# A Helical Minibinder on 5-Carboxymethyl-2-hydroxymuconate Isomerase

## The starting pose

Good afternoon. Our target was 5-carboxymethyl-2-hydroxymuconate isomerase from Alphaproteobacteria, possibly one domain of it. Every structure and every verdict on binding in this talk was computed; none was measured at the bench.

Target sequence: MPHCIIEYSKNLQKSIEPSALISVVHQAAIECGLFEPDDIRSRAVAFDDHQIRADKHSFIHVTLRIMIGRSTAQKQQLSREIMAALETLKLSSIIFSVEICDIDQTTYTKVTL

The binder was a 73-residue helical minibinder.

Starting design: NPLSPAEAYRRDPEGYLARIREAVRRALESKDKAEMRAAIKAISQVQALLDPDSPEYEEFVEMKIRLIKALYQ

Predicted starting complex, target first:
């Protein structure tokens, strides 16, 4: 159910493996304690081109799409704990952002084969 | 048969929270990564038993963030 979607500037690939970035975010989502660990799905996409504030070179933006029903406090916990995990990467000249989005359960469909 | 976390909390809520706070303090002081991970897990378990709007819930979020940051220092 939870989808962790990591968008980042391609220039970070010189500093961190994409699999390590995914693992850090995925583990933080597990440790938050709001989800069954096997339900968490994480992926990353690099952007070849980007523009941000002139004194920064890189970005990571994490979107967590979660099923509706968590409180504001639980969503704030999730965003803060993911942010804390990103800060442990010890990257510099970078902007981190995290957002939590509710999935509309009335239009969501999943099948596991 | 040991009590589940929910049963232990119900029997002595203040004592249960105090034991978790002490485990967090010890983990941060010792800087032992295994103790820090155990404390993170204990916090997440007790948060499932707390009202998310309570001051205790927020207290434990702050402690978990301190542990997360300390694991990689």
């Amino acid at each position: 159910m939870p989808h962790c979607i990591i968008e980042y500037s391609k220039n970070l690939q010189k500093s961190i493996e994409p699999s390590a970035l995914i693992s850090v975010v995925h583990q933080a989502a597990i440790e938050c304690g709001l989800f069954e660990p096997d339900d968490i799905r994480s992926r990353a996409v690099a952007f070849d081109d980007h523009q941000i504030r002139a004194d920064k070179h890189s970005f990571i933006h994490v979107t967590l799409r979660i099923m509706i029903g968590r409180s504001t406090a639980q969503k704030q916990q999730l965003s803060r704990e993911i942010m804390a995990a990103l800060e442990t990467l010890k990257l510099s000249s970078i902007i981190f952002s995290v957002e939590i989005c509710d999935i509309d359960q009335t239009t969501y469909t999943k099948v596991t084969l | 048969n040991p009590l589940s976390p929910a049963e232990a909390y119900r029997r002595d809520p203040e004592g249960y929270l105090a034991r978790i706070r002490e485990a967090v303090r010890r983990a941060l002081e010792s800087k032992d990564k295994a103790e820090m991970r155990a404390a993170i897990k204990a916090i997440s378990q007790v948060q499932a038993l707390l009202d998310p709007d309570s001051p205790e819930y927020e207290e434990f979020v702050e402690m978990k963030i301190r542990l997360i940051k300390a694991l990689y220092q």

It sat mainly on two target stretches: E31 to G33, and the helix from A73 to T88. The binder's helices 3 and 4 did the touching. On helix 3, I40 rested on target E31, S44 hydrogen-bonded to the backbone of E31, and Q47 hydrogen-bonded to Q77. In the loop that followed, P52 leaned on Q74. Helix 4 carried the rest: Y57 and V61 at Q77, E58 paired with R80, K64 paired with E81, I65 and I68 around A84, K69 paired with E87, and Y72 against T88.

## Helices 3 and 4 against E31, Q77 and R80

The first design carried M36Q/E62D/I65V. M36, on helix 3, had no steady contact with the target. E62, on helix 4, only brushed R80, while I65 lay against R80 and A84. The flag on M36Q/E62D/I65V read: possible affinity loss, a plain one by prediction, so the starting design stayed as the parent sequence. Yet D62 now formed a salt bridge with R80, and V65 kept both of its neighbours. The contacts don't explain the drop.

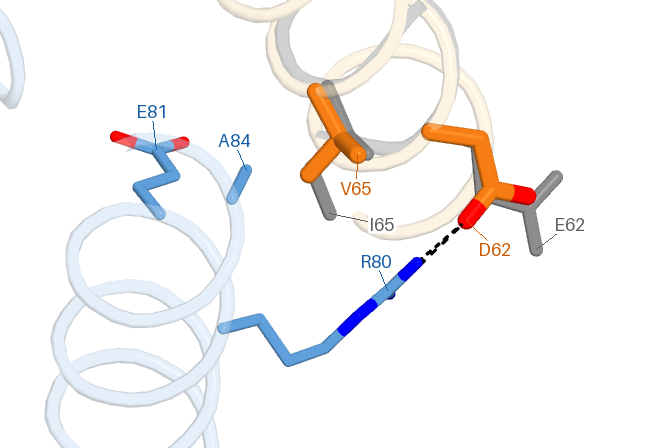
I65V and E62D near target R80, E81 and A84, with the old side chains in gray, the new ones in orange and the target's residues in blue. Throughout, dashed lines are the polar contacts of just the one model drawn; the discussion ignores those that don't recur across predictions.

Next came I40R/S44T/Y57F/Y72S. I40 touched E31, and S44 hydrogen-bonded to that residue's backbone. Y57 both hydrogen-bonded to Q77 and lay against it, and Y72 covered T88 near the end of helix 4. Scoring I40R/S44T/Y57F/Y72S suggested plainly better predicted binding to the target, and all four edits were carried forward. R40, T44 and S72 held their old partners. F57 lost the hydrogen bond but reached A73 as well as Q77, perhaps because a ring without its hydroxyl suits a greasy contact. The four edits share the credit.

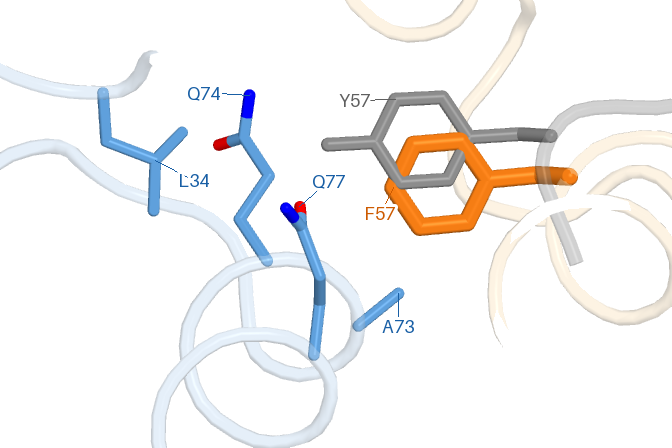
Y57F beside target L34, A73, Q74 and Q77.

From that new parent sequence, the next design took T44S/F57N/E58Q/E62F. T44 held the backbone of E31, F57 covered A73 and Q77, E58 was paired with R80, and E62 grazed R80. We looked at T44S/F57N/E58Q/E62F, and the predicted call was: strongly reduces binding. The parent stayed. The model could not settle on a placement, so there are no new contacts to read. One likely contributor is that glutamine has no charge to offer R80, though the edits were never separated.

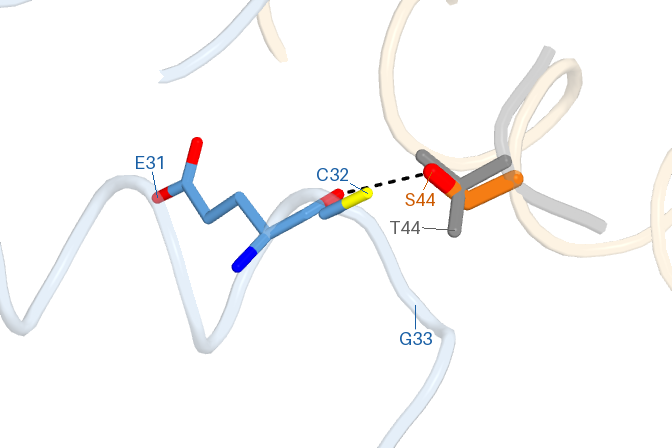
T44S near target E31, C32 and G33.

## The charged positions of helix 4

E58K/E62I/K64R/S72T stayed on helix 4. E58 held its salt bridge with R80, and E62 sat loosely beside the same arginine. K64 did double duty, hydrogen-bonding to the backbone of E31 and pairing with E81. S72 touched T88. Binding to the target after E58K/E62I/K64R/S72T was predicted to be much reduced, tentatively, and the parent sequence was kept. No trustworthy arrangement came back. E58K probably hurt, since it turned a positive charge toward the positive R80, but three other edits came with it.

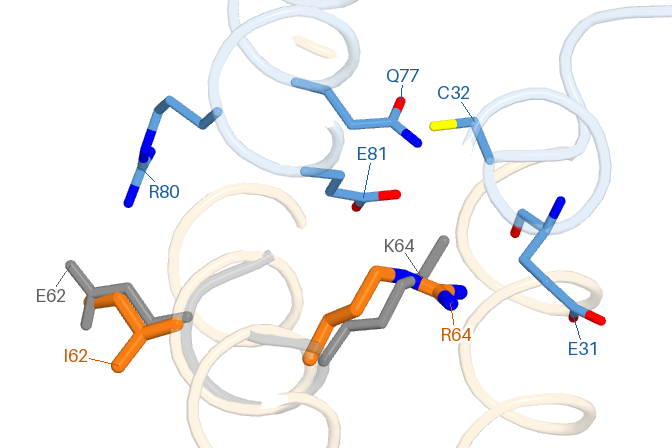
K64R and E62I, laid onto the earlier design's pose, near target E31, C32, Q77, R80 and E81.

Then came R40L/K64Y/I65Y/K69H. R40 lay along E31 from helix 3. K64 bridged E31 and E81, I65 filled the space by R80 and A84, and K69 was paired with E87. Once R40L/K64Y/I65Y/K69H was made, the binder was predicted to grip the target far more loosely than the parent sequence did, so nothing carried over. The interface could not be modelled with confidence. Tyrosine at 64 lacks the charge that had faced E81, which may be part of the story.

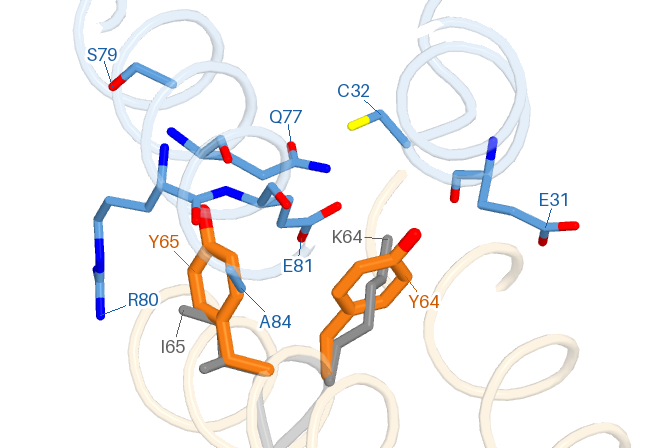
K64Y and I65Y, laid onto the earlier design's pose, near target E31, C32, Q77, S79, R80, E81 and A84.

The next pair was L49V/E62D. L49, on helix 3, had no steady contact with the target, and E62 still only skimmed R80. The flag on L49V/E62D read: possible affinity gain, a plain one by prediction, and both edits joined the parent sequence. D62 now formed a salt bridge with R80, while E58 lost its own. Q47 added a hydrogen bond to E81, and I68 drew away from that residue. The acid facing R80 had in effect moved from 58 to 62, which may suit the pose better. E62D had also appeared in the first design, which fell behind, so its value seems to depend on its company.

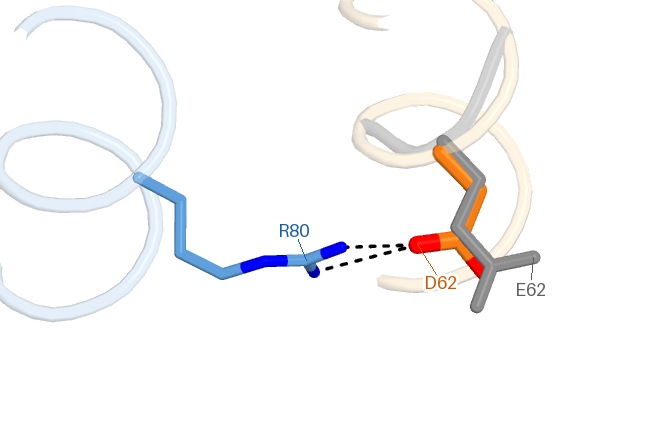
E62D beside target R80.

## The greasy patch over A73, Q77 and A84

F57E/I68V came next, both on helix 4. F57 covered A73 and Q77, and I68 rested on A84. Scoring F57E/I68V suggested much poorer predicted binding to the target, and the parent sequence stood. No dependable pose emerged. The likelier culprit is glutamate at 57, which would put a charge where an aromatic ring had sat against the small, greasy A73. Trimming isoleucine to valine is the milder change, though neither edit was tried alone.

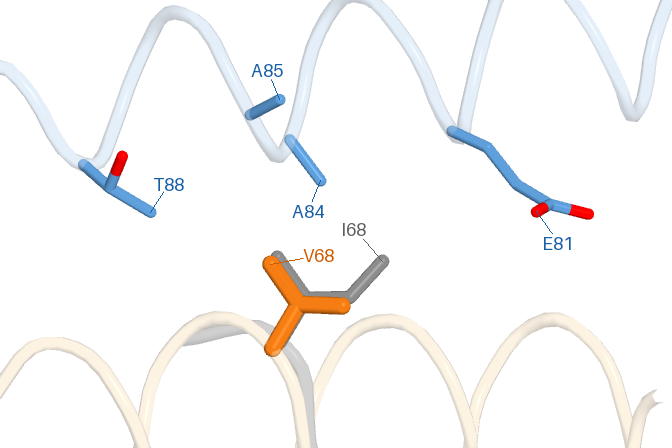
I68V near target E81, A84, A85 and T88.

Then I65A/S72Y. I65 lay against R80 and A84, and S72 touched T88. We looked at I65A/S72Y, and the predicted call was: strongly reduces binding. The parent sequence remained, and the model again gave no firm placement. Alanine is much smaller than isoleucine and may have left the space by A84 poorly filled. Tyrosine at 72 was nothing new, as the starting design had carried it.

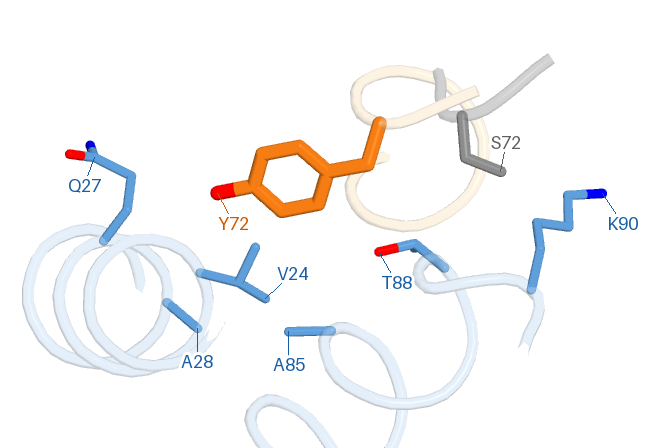
S72Y near target V24, Q27, A28, A85, T88 and K90.

## K64 and its neighbours

F57V/K64H/I65E changed three contact positions on helix 4. F57 covered A73 and Q77, K64 held the E31 backbone and E81, and I65 rested on R80 and A84. Binding to the target after F57V/K64H/I65E was predicted to be much reduced, tentatively, so the parent sequence stayed. There was no reliable pose to inspect. A charged glutamate is a poor match for the greasy contact with A84, which may have contributed.

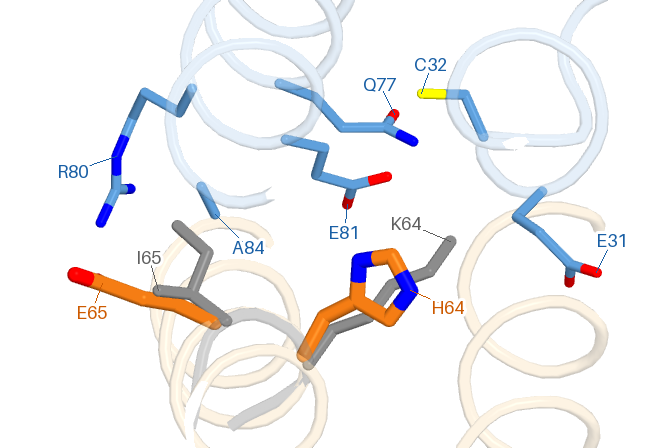
K64H and I65E, laid onto the earlier design's pose, near target E31, C32, Q77, R80, E81 and A84.

Q47N/P52G/D62N/K64M spread wider. Q47 hydrogen-bonded to Q77 and E81 from helix 3, and P52 leaned on Q74 from the loop. On helix 4, D62 was paired with R80, and K64 with E81. Once Q47N/P52G/D62N/K64M was made, the binder was predicted to grip the target far more loosely than the parent sequence did. It was set aside, its binding mode unresolved. Asparagine and methionine are both uncharged, so neither could replace the salt bridges at 62 and 64. That is a plausible reason, not an isolated one.

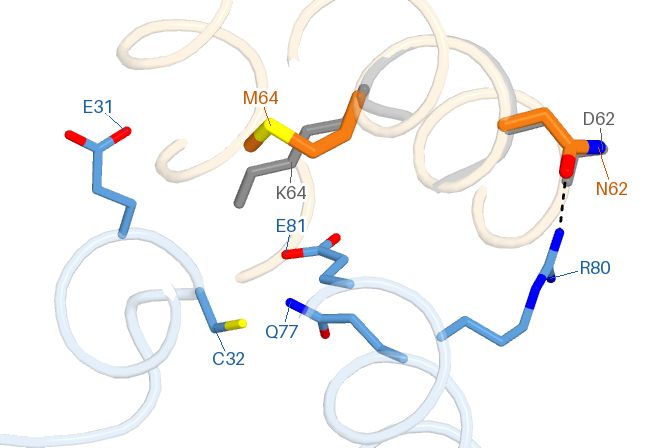
K64M and D62N near target E31, C32, Q77, R80 and E81.

F57M/D62N/K64L/S72M came next, all on helix 4. F57 covered A73 and Q77, D62 was paired with R80, K64 with E81, and S72 touched T88. The flag on F57M/D62N/K64L/S72M read: possible affinity loss, a large one by prediction, and the parent sequence held. The model offered no clear view of the interface. Here too, two side chains that had answered target charges became neutral, which probably cost something.

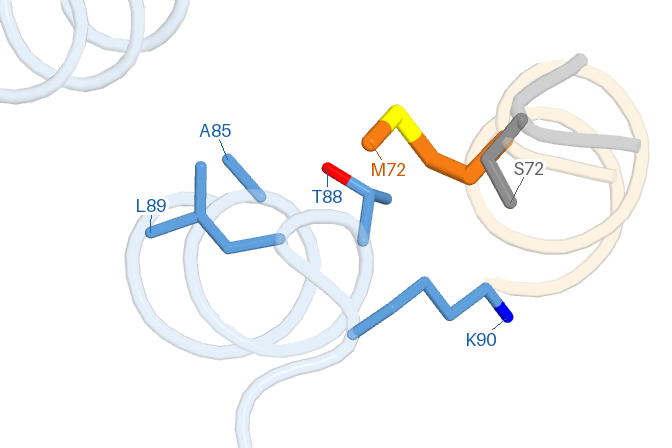
S72M, laid onto the earlier design's pose, near target A85, T88, L89 and K90.

R37Q/R40K/I65V went back to helix 3 for two of its edits. R37 had no steady contact with the target, R40 was resting on E31 and paired with it, and I65 lay against R80 and A84. Scoring R37Q/R40K/I65V suggested plainly better predicted binding to the target, and all three edits went into the parent sequence. K40 kept the salt bridge with E31, and V65 kept both neighbours. I68 regained E81, and K69 now also touched A84. Lysine preserved the positive charge that E31 favors, but why the set improved on arginine isn't clear from the contacts.

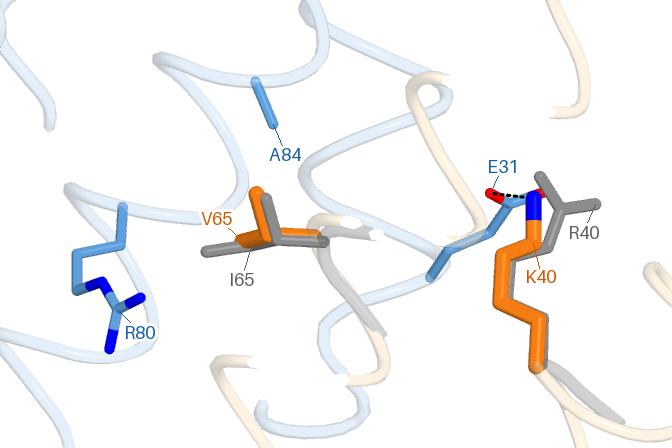
I65V and R40K near target E31, R80 and A84.

K64S/V65L followed. K64 still held the E31 backbone and E81, and V65 lay against R80 and A84. We looked at K64S/V65L, and the predicted call was: strongly reduces binding. The parent sequence stayed, and the pose could not be trusted. Serine is short and uncharged, so it could not replace lysine's salt bridge with E81. That makes K64S the likelier problem, though V65L was not tested apart from it.

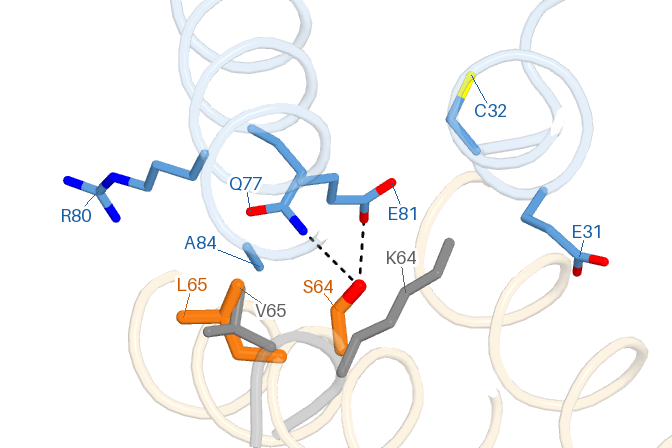
K64S and V65L near target E31, C32, Q77, R80, E81 and A84.

## Away from the contact face

A18R/M36Q/L71I touched helices 2, 3 and 4 in turn, and none of the three old residues had a steady contact with the target. Binding to the target after A18R/M36Q/L71I was predicted to be about unchanged, tentatively, and the parent sequence was kept. The new residues made no steady contacts either, which fits the flat result.

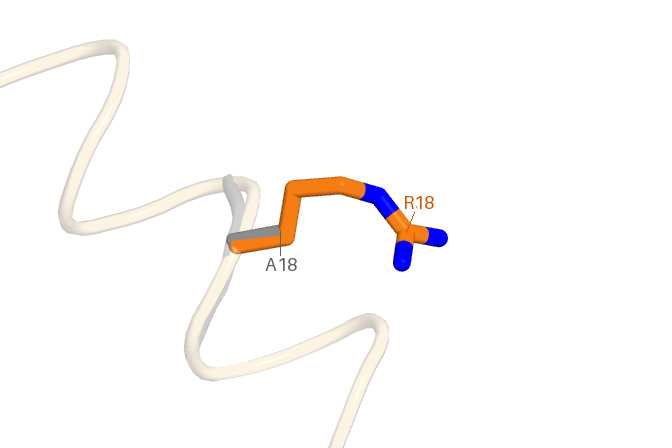
A18R on helix 2, with no target residue close enough to be drawn.

L17M/A18R/A34R also lay off the interface, two edits on helix 2 and one on helix 3, with no steady target contacts beforehand. Once L17M/A18R/A34R was made, the binder was predicted to grip the target more loosely than the parent sequence did, by a plain margin, so it went no further. The new side chains touched nothing steadily, yet T44 lost its hydrogen bond to the E31 backbone and Q47 no longer lay against Q77. Why distant edits did this, the contacts don't say.

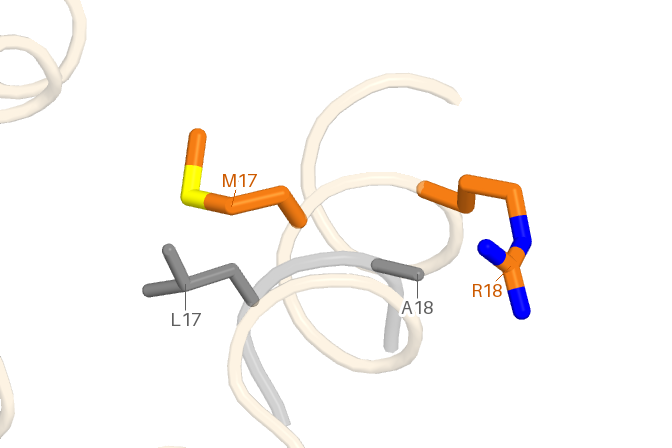
L17M and A18R on helix 2, with no target residue close enough to be drawn.

L17M/E35L/Q47L mixed the two faces. L17 and E35 had no steady contact, but Q47 hydrogen-bonded to Q77 and E81 and lay against Q77. The flag on L17M/E35L/Q47L read: possible no-op for affinity, again by prediction, and the parent sequence stayed. L47 only grazed Q77, since leucine's side chain cannot hydrogen-bond, and T44 lost its bond to the E31 backbone. In this company, those polar contacts looked less essential than one might expect.

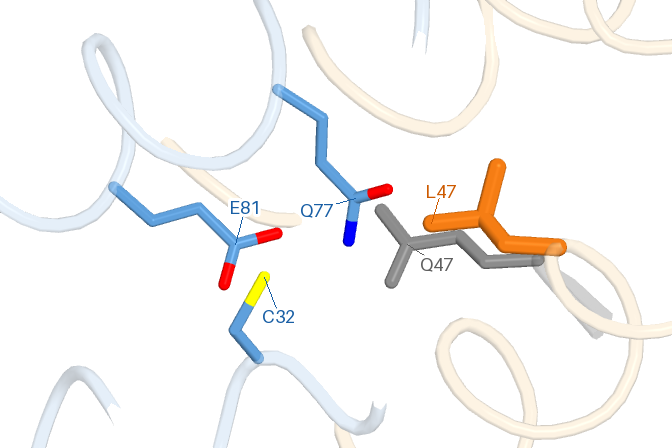
Q47L near target C32, Q77 and E81.

## Both ends of the interface, and behind it

K40M/D53E/F57Y/K69R reached across the contact face. K40 was paired with E31, D53 in the loop just met A73, F57 covered A73, Q74 and Q77, and K69 paired with E87 while touching A84. Scoring K40M/D53E/F57Y/K69R suggested much poorer predicted binding to the target, and the parent sequence stood. This time the pose was readable. M40 made only faint contact with E31, having no charge to pair with it. Y57 gained a hydrogen bond to Q77 but lost A73 and Q74, E53 lightly met S71 and A73, and R69 kept E87 but not A84. The loss belongs to the group.

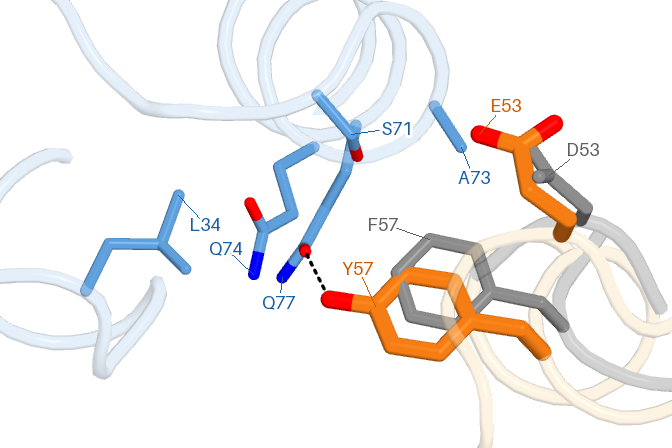
F57Y and D53E near target L34, S71, A73, Q74 and Q77.

A18R/M63L paired a helix 2 edit with one on helix 4, and neither old residue steadily touched the target. We looked at A18R/M63L, and the predicted call was: does about nothing to binding. The parent sequence was unchanged. Neither new side chain found a steady contact, in keeping with positions that sit off the interface.

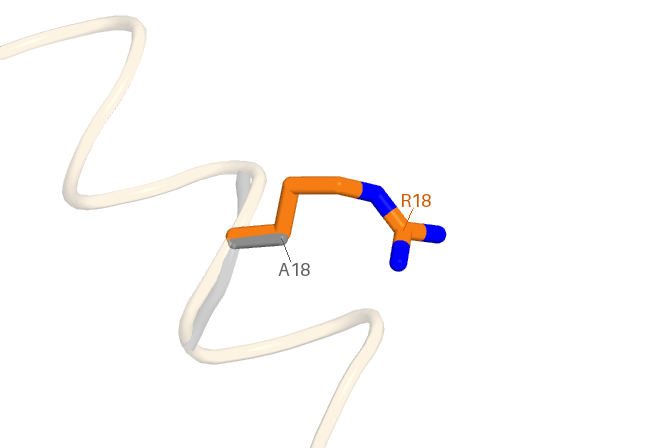
A18R on helix 2, with no target residue close enough to be drawn.

## The assembled interface

The best design overall was therefore the one that came out of R37Q/R40K/I65V, built on the two earlier gains. It was predicted to bind far better than the starting design, with a confidently modelled interface.

Final design: NPLSPAEAYRRDPEGYLARIREAVRRALESKDKAEMQAAKKAITQVQAVLDPDSPEFEEFVDMKVRLIKALSQ

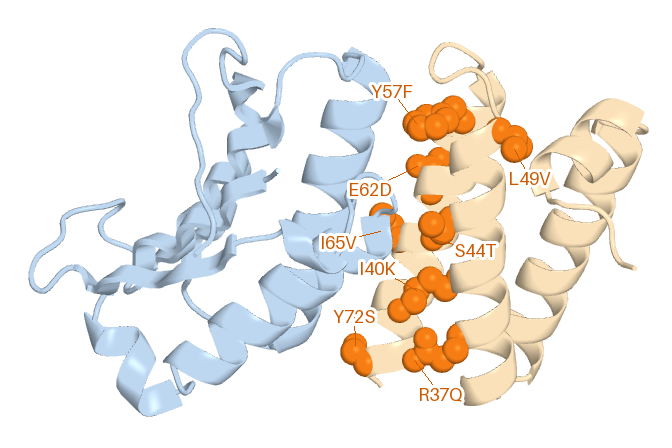
The whole final complex, target in pale blue and binder in pale orange, with the side chains that differ from the start as orange spheres.

## What this target wants from a binder

The predictions favor matching the target's charges. Binder position 64 wants lysine, facing E81 and the E31 backbone: arginine, tyrosine, histidine, methionine, leucine and serine all came in designs that fell far behind, though never alone. Position 62 favors an acid for R80, with aspartate in the best design. Position 40 does well with a positive residue for E31, and 69 with lysine for E87.

Between those charges, the target favors greasy side chains of the right size. Phenylalanine at 57 covers A73, Q74 and Q77. Valine at 65 and isoleucine at 68 serve A84, with V61 beside Q77 and R80. Alanine, tyrosine or glutamate at 65 is best avoided, with the caution that each was tested in company.

Other positions are less settled. Threonine at 44 and glutamine at 47 make sensible polar contacts, yet one design lost most of them at no predicted cost. Serine at 72 is enough beside T88. Away from the interface, A18R was neutral in two designs, but the set containing A34R was not, so even distant edits deserve a check.